Q: The target is a DUF3168 domain-containing protein from Mesorhizobium.

Target sequence: MAAPERELVGVATAFLRSCAPLTALVGTSIFFRPQPTLTPPYVSVDDAYTTRVDAQCISGVLVTLNVHVWTDDSHPLPNGGGALQDARAIAFEVSNALHHAALTLPTSTLVTIAHKGTRVFYDTDGTTGHGVVSFEAIVNF

Starting nanobody, numbered sequentially along the chain: QVQLQESGGGLVQPGGSLRLSCAASGSISSLLSIGWYRQPPGKQREWVATITRDGTTRYADSVKGRFAISRDNAKNTVYLQMNDLKPEDTAVYYCNARGEYGDSWGQGTQVTVSS

Predicted structure:
């Protein structure tokens, strides 16, 4: 409430839970911050990073938002090609859901949110698929 | 980016043993992990075993206690020792090398467990 990036993270998390193409892959396993005992596949929305972006007579922040995707070999998606390809599939749906999404924030105004990029890789354990889906948003307050 | 060649497959009776080999064209010490998948007839490919860079081994529940993965870095070769083989172990076995951003796959070797 006091921080526009917290409003964005909360609304974005709830919005992702409403997106059928994404929930078809991960069900209800879409969380803000990691939970201690999560079983892949799941999605976690990270804490946002902000940079002040003021223009004349306008107060705003540039919000960097990362959404993480987690998969493993033991819990494959249907017709999946392994943990890495499963992470790619989920990351694609996350990017599509939030790219240019029209989100209503409680007290702030979302000007735009855009997919910045996606990294998909195996974690250092060599067995866990990991996707990082990055967004940049401009939020006025 | 690493080329992989499997060998050691064949026909074996239930309860028998086979050892599969996966020869790599380059150093396996720089990979995050290397391991084995299998594709049973008419089914999707499934994970079997992995050996990580630090030497940790991991196995699918269906093969724990029967299969053992190992490697020989001097020969750039990974082995899968398969004991107490069962008909459900029948599959094409693929070697898989994992870098941070992608996989390399071998051509596969057929294992058939039949009485």
């Amino acid at each position: 409430m006091a921080a526009p990036e917290r409003e964005l993270v909360g609304v974005a998390t709830a919005f992702l839970r409403s997106c059928a193409p994404l929930t078809a892959l991960v069900g209800t396993s879409i969380f803000f911050r990691p939970q201690p005992t999560l079983t892949p596949p799941y999605v976690s929305v990270d804490d946002a990073y902000t940079t002040r972006v003021d223009a004349q007579c306008i107060s705003g922040v540039l919000v960097t938002l990362n959404v993480h995707v987690w998969t493993d070999d033991s819990h494959p998606l249907p017709n999946g090609g392994g943990a890495l390809q499963d992470a790619r599939a989920i990351a694609f749906e996350v990017s599509n859901a939030l790219h240019h999404a029209a989100l209503t924030l409680p007290t702030s105004t979302l000007v735009t949110i855009a997919h910045k990029g996606t990294r998909v890789f195996y974690d250092t354990d060599g067995t866990t698929g990991h996707g990082v889906v990055s967004f940049e948003a401009i939020v006025n307050f | 980016q690493v080329q992989l060649q499997e060998s050691g497959g064949g026909l074996v009776q239930p309860g028998g043993s086979l050892r599969l080999s996966c020869a790599a064209s380059g150093s396996i010490s720089s990979l995050l992990s290397i391991g084995w998948y299998r594709q049973p007839p008419g089914k999707q490919r499934e994970w079997v075993a992995t050996i990580t860079r630090d030497g940790t081994t991991r196995y699918a529940d269906s093969v724990k206690g029967r299969f053992a993965i190992s490697r020989d870095n001097a020969k750039n070769t990974v082995y899968l020792q398969m004991n107490d083989l069962k008909p459900e172990d029948t599959a094409v076995y693929y070697c898989n090398a994992r870098g941070e951003y992608g996989d390399s796959w071998g051509q596969g070797t057929q294992v058939t467990v039949s009485s």

All structures and outcomes here are computed predictions, with no experimental check.

If we introduce Leu32→His in the binder's CDR1, should we expect an improvement?

A: No, expect a steep decline. Leu32 rests against the target's Tyr122, and with histidine the model finds no reliable binding arrangement. A flat, polar ring may be a poor replacement for leucine's branched hydrocarbon against that tyrosine.

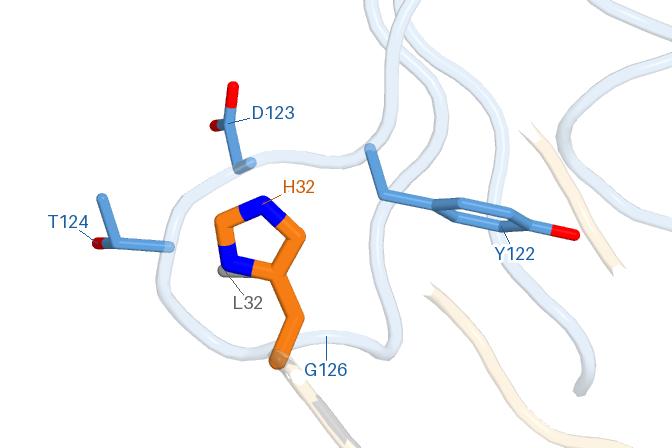
Leu32→His laid onto the parent's pose near target Tyr122, Asp123, Thr124 and Gly126, with the old side chain gray, the new one orange and target residues blue. Only one of the repeated predictions is pictured each time, with dashes for its possible hydrogen bonds; only those that persist from model to model count as bonds in the text.

Q: Does Arg98→His in CDR3 do anything to predicted binding?

A: Yes, it weakens it greatly. Arg98 forms a salt bridge with the target's Asp73, lies against Tyr122 and hydrogen-bonds to the backbone of Gly126. The mutant has no dependable pose. Histidine is shorter and usually uncharged, so it probably cannot span these partners.

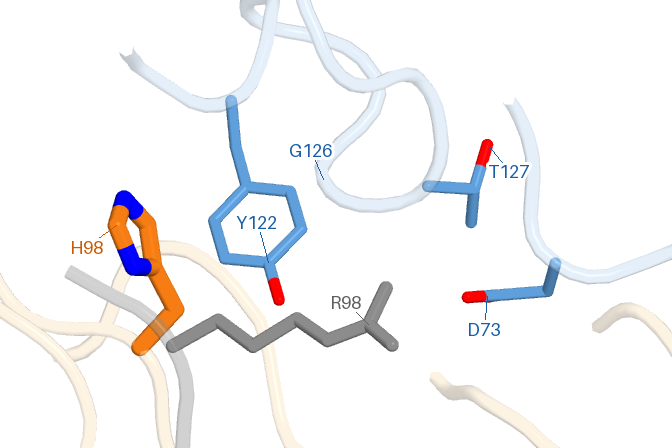
Arg98→His overlaid on the parent's pose, with target Asp73, Tyr122, Gly126 and Thr127.

Q: Is Gly99→Asn with Tyr101→Arg, both in CDR3, expected to enhance or reduce affinity?

A: Neither. Asn99 only grazes the target's Tyr122, as glycine does. Arg101 gives up tyrosine's packing on target Phe121 and its backbone hydrogen bond to Arg88, merely brushing Leu84. Meanwhile, binder Leu32 gains contact with target Thr124, and binder Trp47 with Ser74, which may offset the loss. The parent stays.

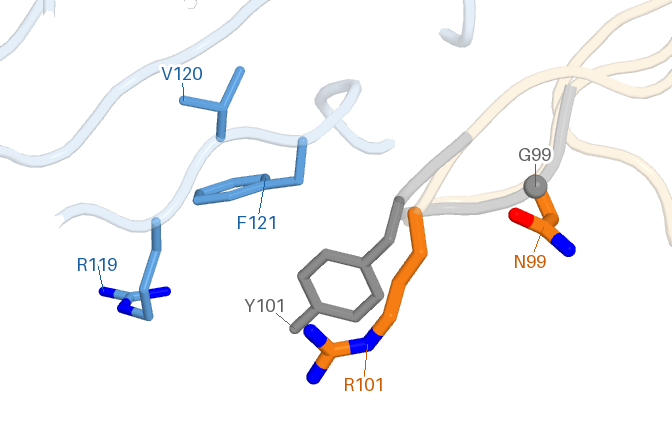
Tyr101→Arg and Gly99→Asn, with target Arg119, Val120 and Phe121.

Q: Does the Leu32→Ser mutant bind more tightly than the parent in the model?

A: No, far less tightly. Leucine's contact with the target's Tyr122 gives way to an uncertain pose. Small serine fares like the larger histidine, suggesting that this site depends on leucine's nonpolar character or its shape.

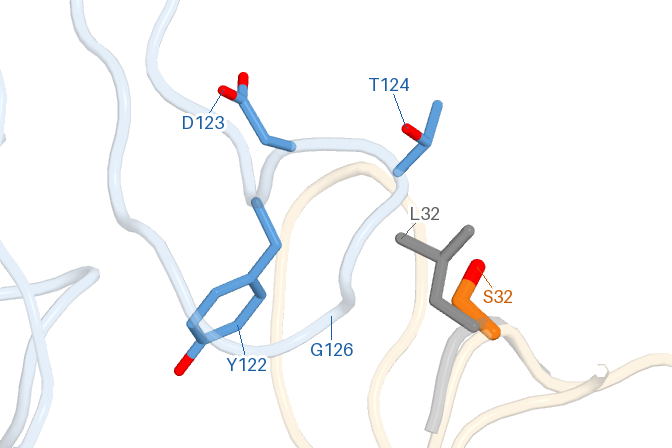
Leu32→Ser overlaid on the parent's pose, with target Tyr122, Asp123, Thr124 and Gly126.

Q: What's the verdict on Gly102→Asp in CDR3?

A: Favourable: predicted binding improves, and this mutant becomes the parent. Glycine skims the target's Leu84, while aspartate skims both Leu84 and Tyr122. In the binder's framework, Gln44 gains a hydrogen bond to the backbone of target Leu77 and packs against Pro78. Replacing flexible glycine may also steady CDR3.

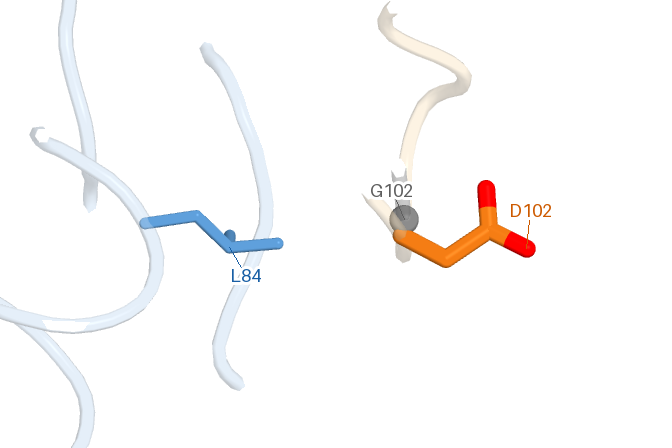
Gly102→Asp, with target Leu84.

Q: Would the binder do better or worse after Tyr101→Leu and Asp102→Lys?

A: Worse, by the prediction. Leu101 keeps both the backbone hydrogen bond to target Arg88 and the packing on Phe121. Lys102 still brushes target Leu84 but no longer Tyr122. A positive charge near Arg88 could be unwelcome, or leucine could fit less well than a ring, but the substitutions cannot be separated.

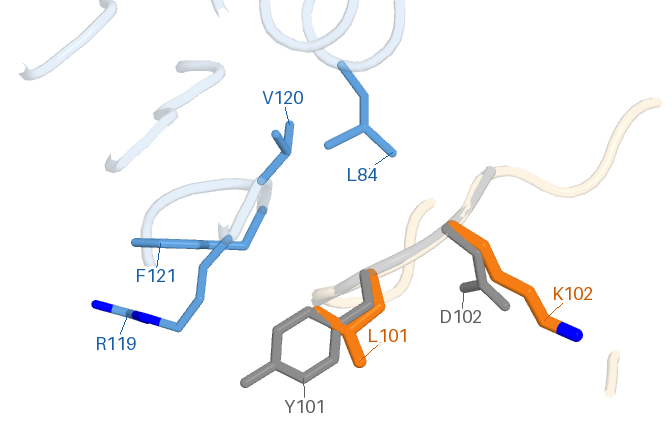
Tyr101→Leu and Asp102→Lys, with target Leu84, Arg119, Val120 and Phe121.

Q: Should we expect an improvement from Thr50→Ile in CDR2 together with Asp103→Glu in CDR3?

A: No, expect a decline. Ile50 sits against the target's Thr127 as threonine does, and Glu103 retains aspartate's packing on Leu84 and Tyr122 and its hydrogen bond to Tyr122. However, binder Gln44 loses contact with target Pro78, and binder Tyr101 loses its bond to Arg88. Either larger side chain might nudge the interface out of alignment.

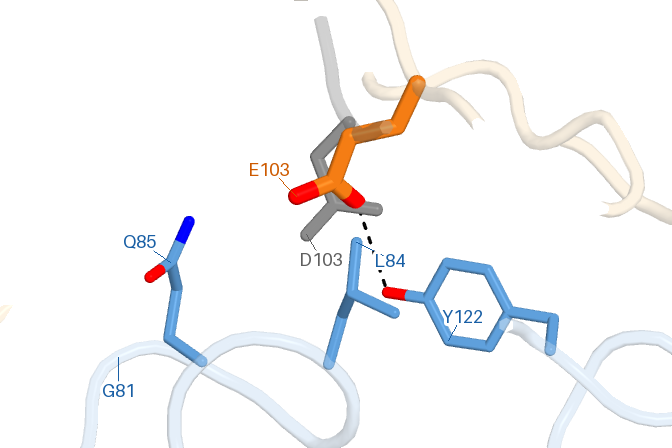
Asp103→Glu, with target Gly81, Leu84, Gln85 and Tyr122.

Q: Does pairing Thr52→Trp in CDR2 with Tyr101→Asp change predicted binding?

A: Yes, it weakens it sharply. In the parent, Thr52 lightly touches the target's Asp125 and Thr127, while Tyr101 lies on Phe121 and bonds through its backbone to Arg88. The mutant finds no convincing pose. Tryptophan may crowd the target loop and aspartate offers little to Phe121, so either could be responsible.

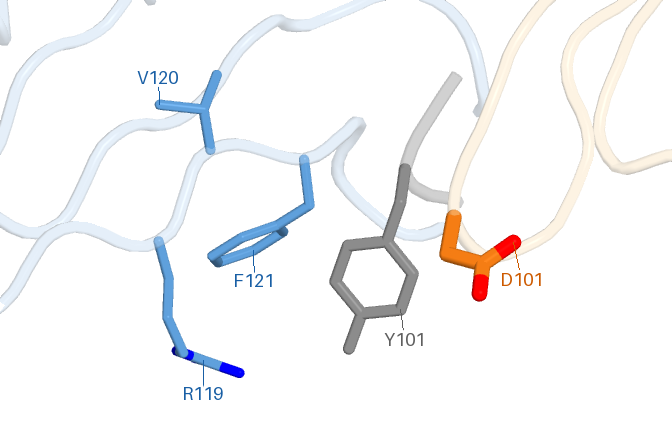
Tyr101→Asp overlaid on the parent's pose, with target Arg119, Val120 and Phe121.

Q: Is Leu32→Met with Asp103→Leu expected to be affinity-enhancing or affinity-reducing?

A: Expected to be strongly reducing. Both original residues pack against the target's Tyr122, and Asp103 also hydrogen-bonds to it and contacts Leu84. The model cannot place the mutant with confidence. A leucine side chain cannot make that hydrogen bond, and methionine lacks leucine's branching, though their shares of the loss are unknown.

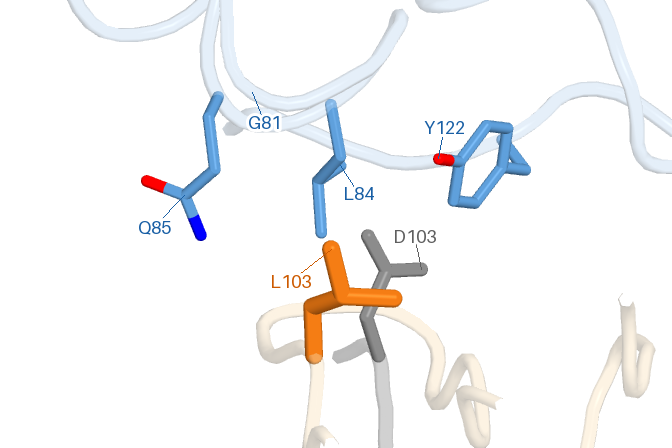
Asp103→Leu, with target Gly81, Leu84, Gln85 and Tyr122.

Q: Is the Ser33→Leu mutant, in CDR1, predicted to bind more tightly than the parent?

A: No, much less tightly. Ser33 nestles against the target's Gly126 and hydrogen-bonds to its backbone, whereas the mutant has no trustworthy pose. Glycine lets a partner come very close to the main chain, and leucine probably adds too much bulk while removing the hydroxyl.

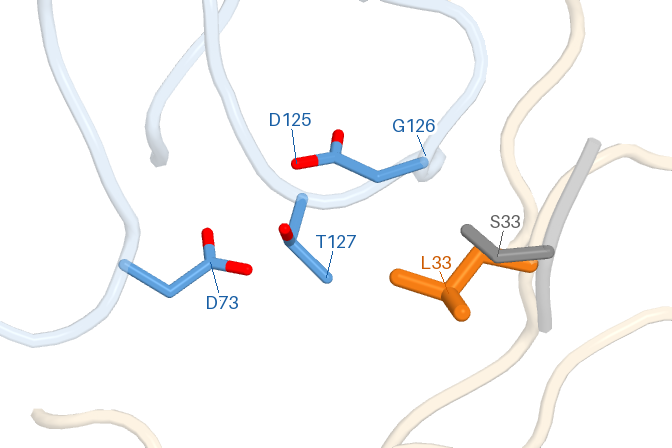
Ser33→Leu, with target Asp73, Asp125, Gly126 and Thr127.

Q: What's the verdict on Thr52→Tyr?

A: Very unfavourable, with much weaker predicted binding. Threonine only grazes the target's Asp125 and Thr127, yet tyrosine leaves the pose unresolved. Together with the tryptophan mutant, this suggests little room for a large ring beside that loop. A light contact need not mean spare space.

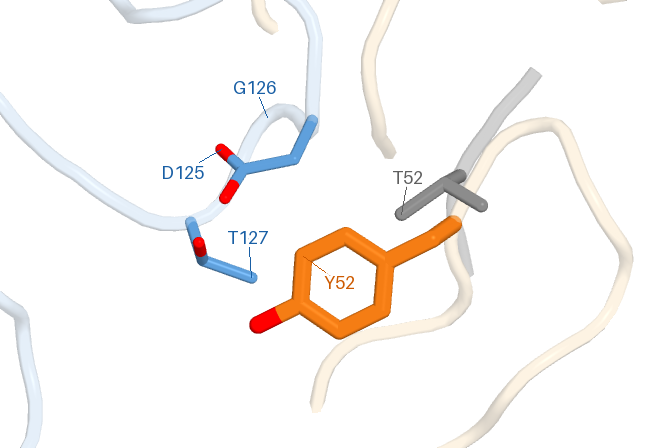
Thr52→Tyr, with target Asp125, Gly126 and Thr127.

Q: Would binding be better or worse after Ile28→Val in CDR1 and Thr57→Ile in CDR2?

A: Better, the model predicts, and both substitutions pass into the new parent. Neither position contacts the target consistently, before or after, and binder Gln44 even loses its contacts with target Leu77 and Pro78. The contacts don't explain this gain, and neither substitution can be credited alone.

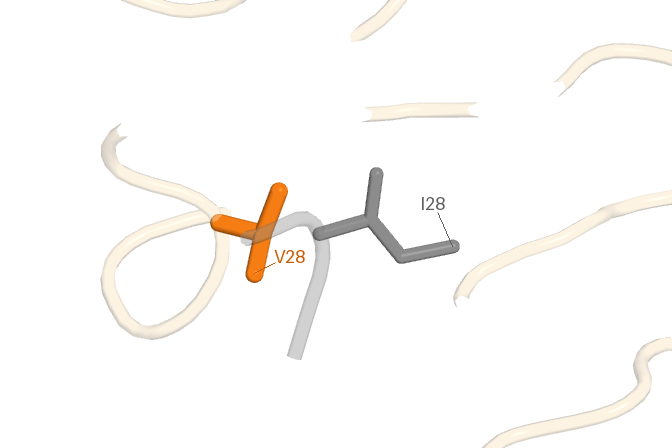
Ile28→Val, with no target residue close enough to draw.

Q: If we introduce Tyr101→Phe, should we expect the binder to improve?

A: No, expect no meaningful change. Phenylalanine preserves the packing on the target's Phe121 and the backbone hydrogen bond to Arg88. Neither interaction needs tyrosine's hydroxyl, which appears dispensable. The parent keeps Tyr101.

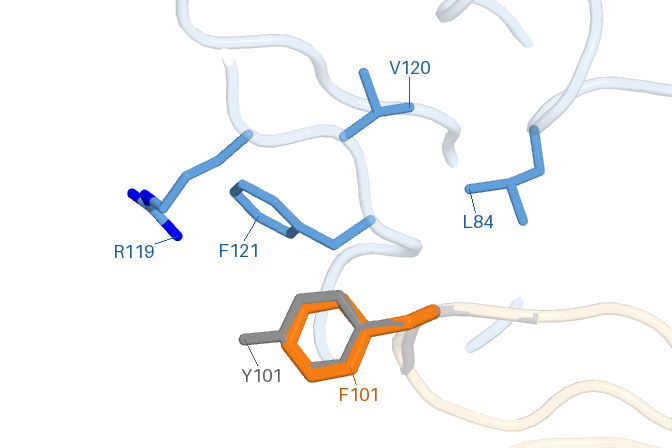
Tyr101→Phe, with target Leu84, Arg119, Val120 and Phe121.

Q: Does Ser33→Asn do anything to binding in the model?

A: Yes, it weakens it severely. Serine's hydrogen bond and close fit with the target's Gly126 dwindle to a glancing touch. Binder Leu32, which packs on Gly126 in the current parent, loses that contact too, although Gln44 regains target Pro78. Polar asparagine and nonpolar leucine both fare badly, so size is the likely limit.

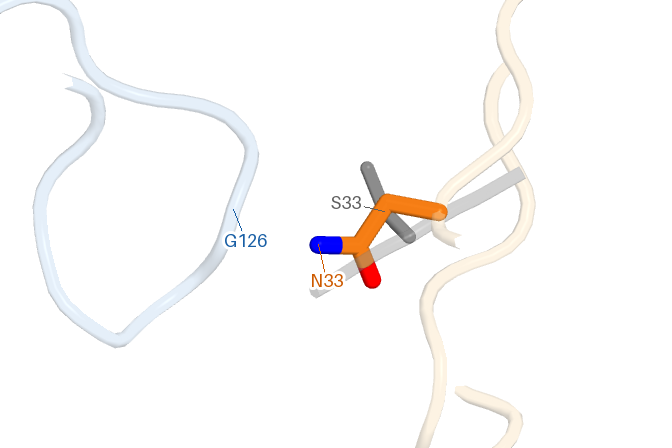
Ser33→Asn, with target Gly126.

Q: Are Leu32→Pro and, in CDR2, Arg58→Asp together expected to enhance or reduce affinity?

A: To reduce it greatly. Leu32 rests on the target's Gly126 and Arg58 on Thr127. The mutant adopts a different pose, with neither new residue in steady contact. Proline may distort CDR1, while aspartate is shorter than arginine and brings negative charge toward an already acidic loop. Either or both could matter.

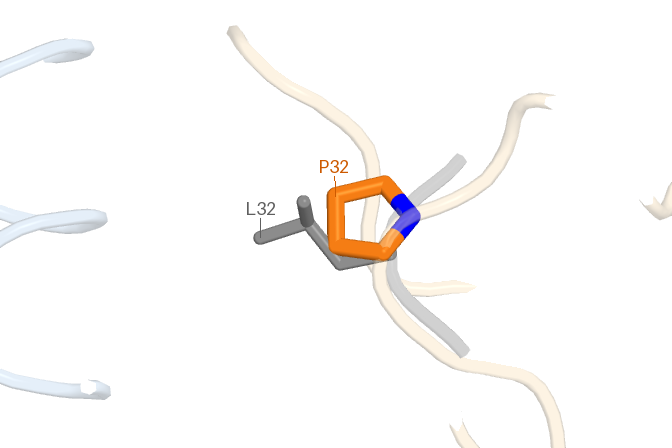
Leu32→Pro, with the old binder laid onto the new pose and no target residue near enough to draw.

Q: Is the Asp102→Tyr mutant predicted to bind more tightly than the parent?

A: Yes, more tightly, and it becomes the parent. Tyrosine just brushes the target's Leu84 and Tyr122, as aspartate does, so the contacts offer no clear explanation. A ring may suit those neighbours better, and a negative charge is apparently unnecessary here.

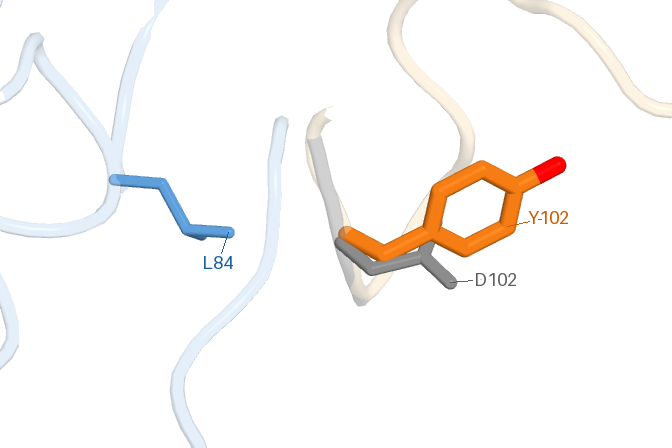
Asp102→Tyr, with target Leu84.

Q: What's the verdict on Arg98→Asn?

A: Strongly unfavourable, with far weaker binding predicted. Arg98 pairs with the target's Asp73, packs on Tyr122, and hydrogen-bonds to both Tyr122 and the backbone of Gly126. With asparagine, no reliable pose emerges. As with histidine, the ability to hydrogen-bond seems insufficient without arginine's reach and charge.

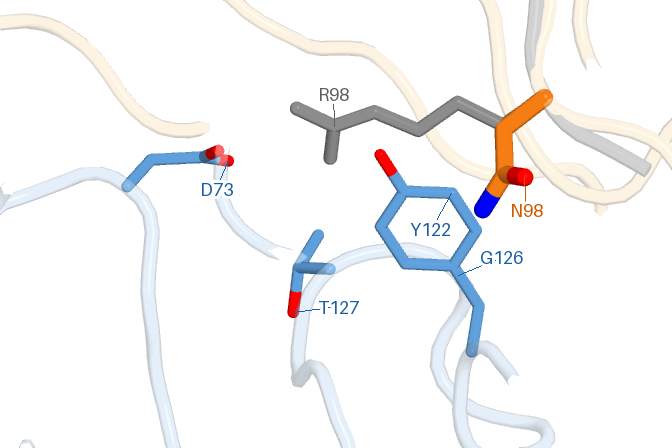
Arg98→Asn overlaid on the parent's pose, with target Asp73, Tyr122, Gly126 and Thr127.

Q: Which design comes out best overall?

A: The one carrying Ile28→Val, Thr57→Ile and Gly102→Tyr, the latter reached by way of aspartate. It is predicted to bind far better than the starting nanobody, with a confidently modelled interface.

Its sequence is: QVQLQESGGGLVQPGGSLRLSCAASGSVSSLLSIGWYRQPPGKQREWVATITRDGTIRYADSVKGRFAISRDNAKNTVYLQMNDLKPEDTAVYYCNARGEYYDSWGQGTQVTVSS

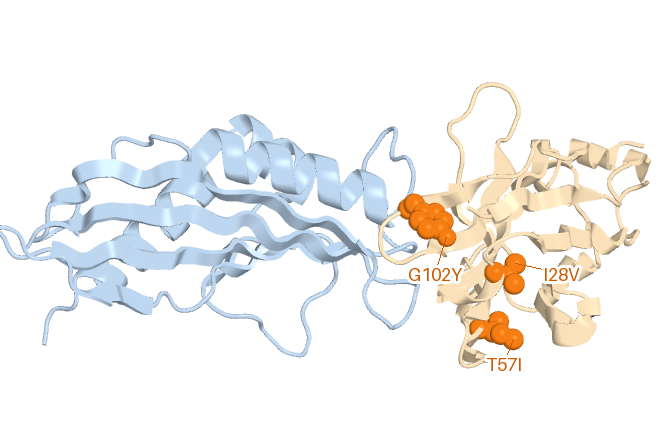
The whole final complex, with the target pale blue, the binder pale orange and side chains that differ from the start as orange spheres.

Q: What does this target want from a binder?

A: The predictions favour a core built around the target's Asp73, Tyr122 and Gly126. Binder Arg98 links them with its long, positive side chain. Small Ser33 bonds to the backbone of Gly126, with nonpolar Leu32 packed alongside. Binder Asp103 hydrogen-bonds to Tyr122 and is best retained, although it is only ever changed alongside another residue.

Around that core, the binder's Glu100 pairs backbone to backbone with target Tyr122, and Arg58 rests on Thr127. In the framework, Tyr37 and Trp47 meet target Asp73, and Gln44 bonds to the backbone of Asn79. Tyrosine or phenylalanine at binder position 101 suits target Phe121, though a ring may not be essential.

The predicted gains come from the margins: tyrosine at 102, and Val28 with Ile57. The predictions argue against shortening Arg98, enlarging Ser33, putting polar residues in place of Leu32, or placing a large ring at binder position 52.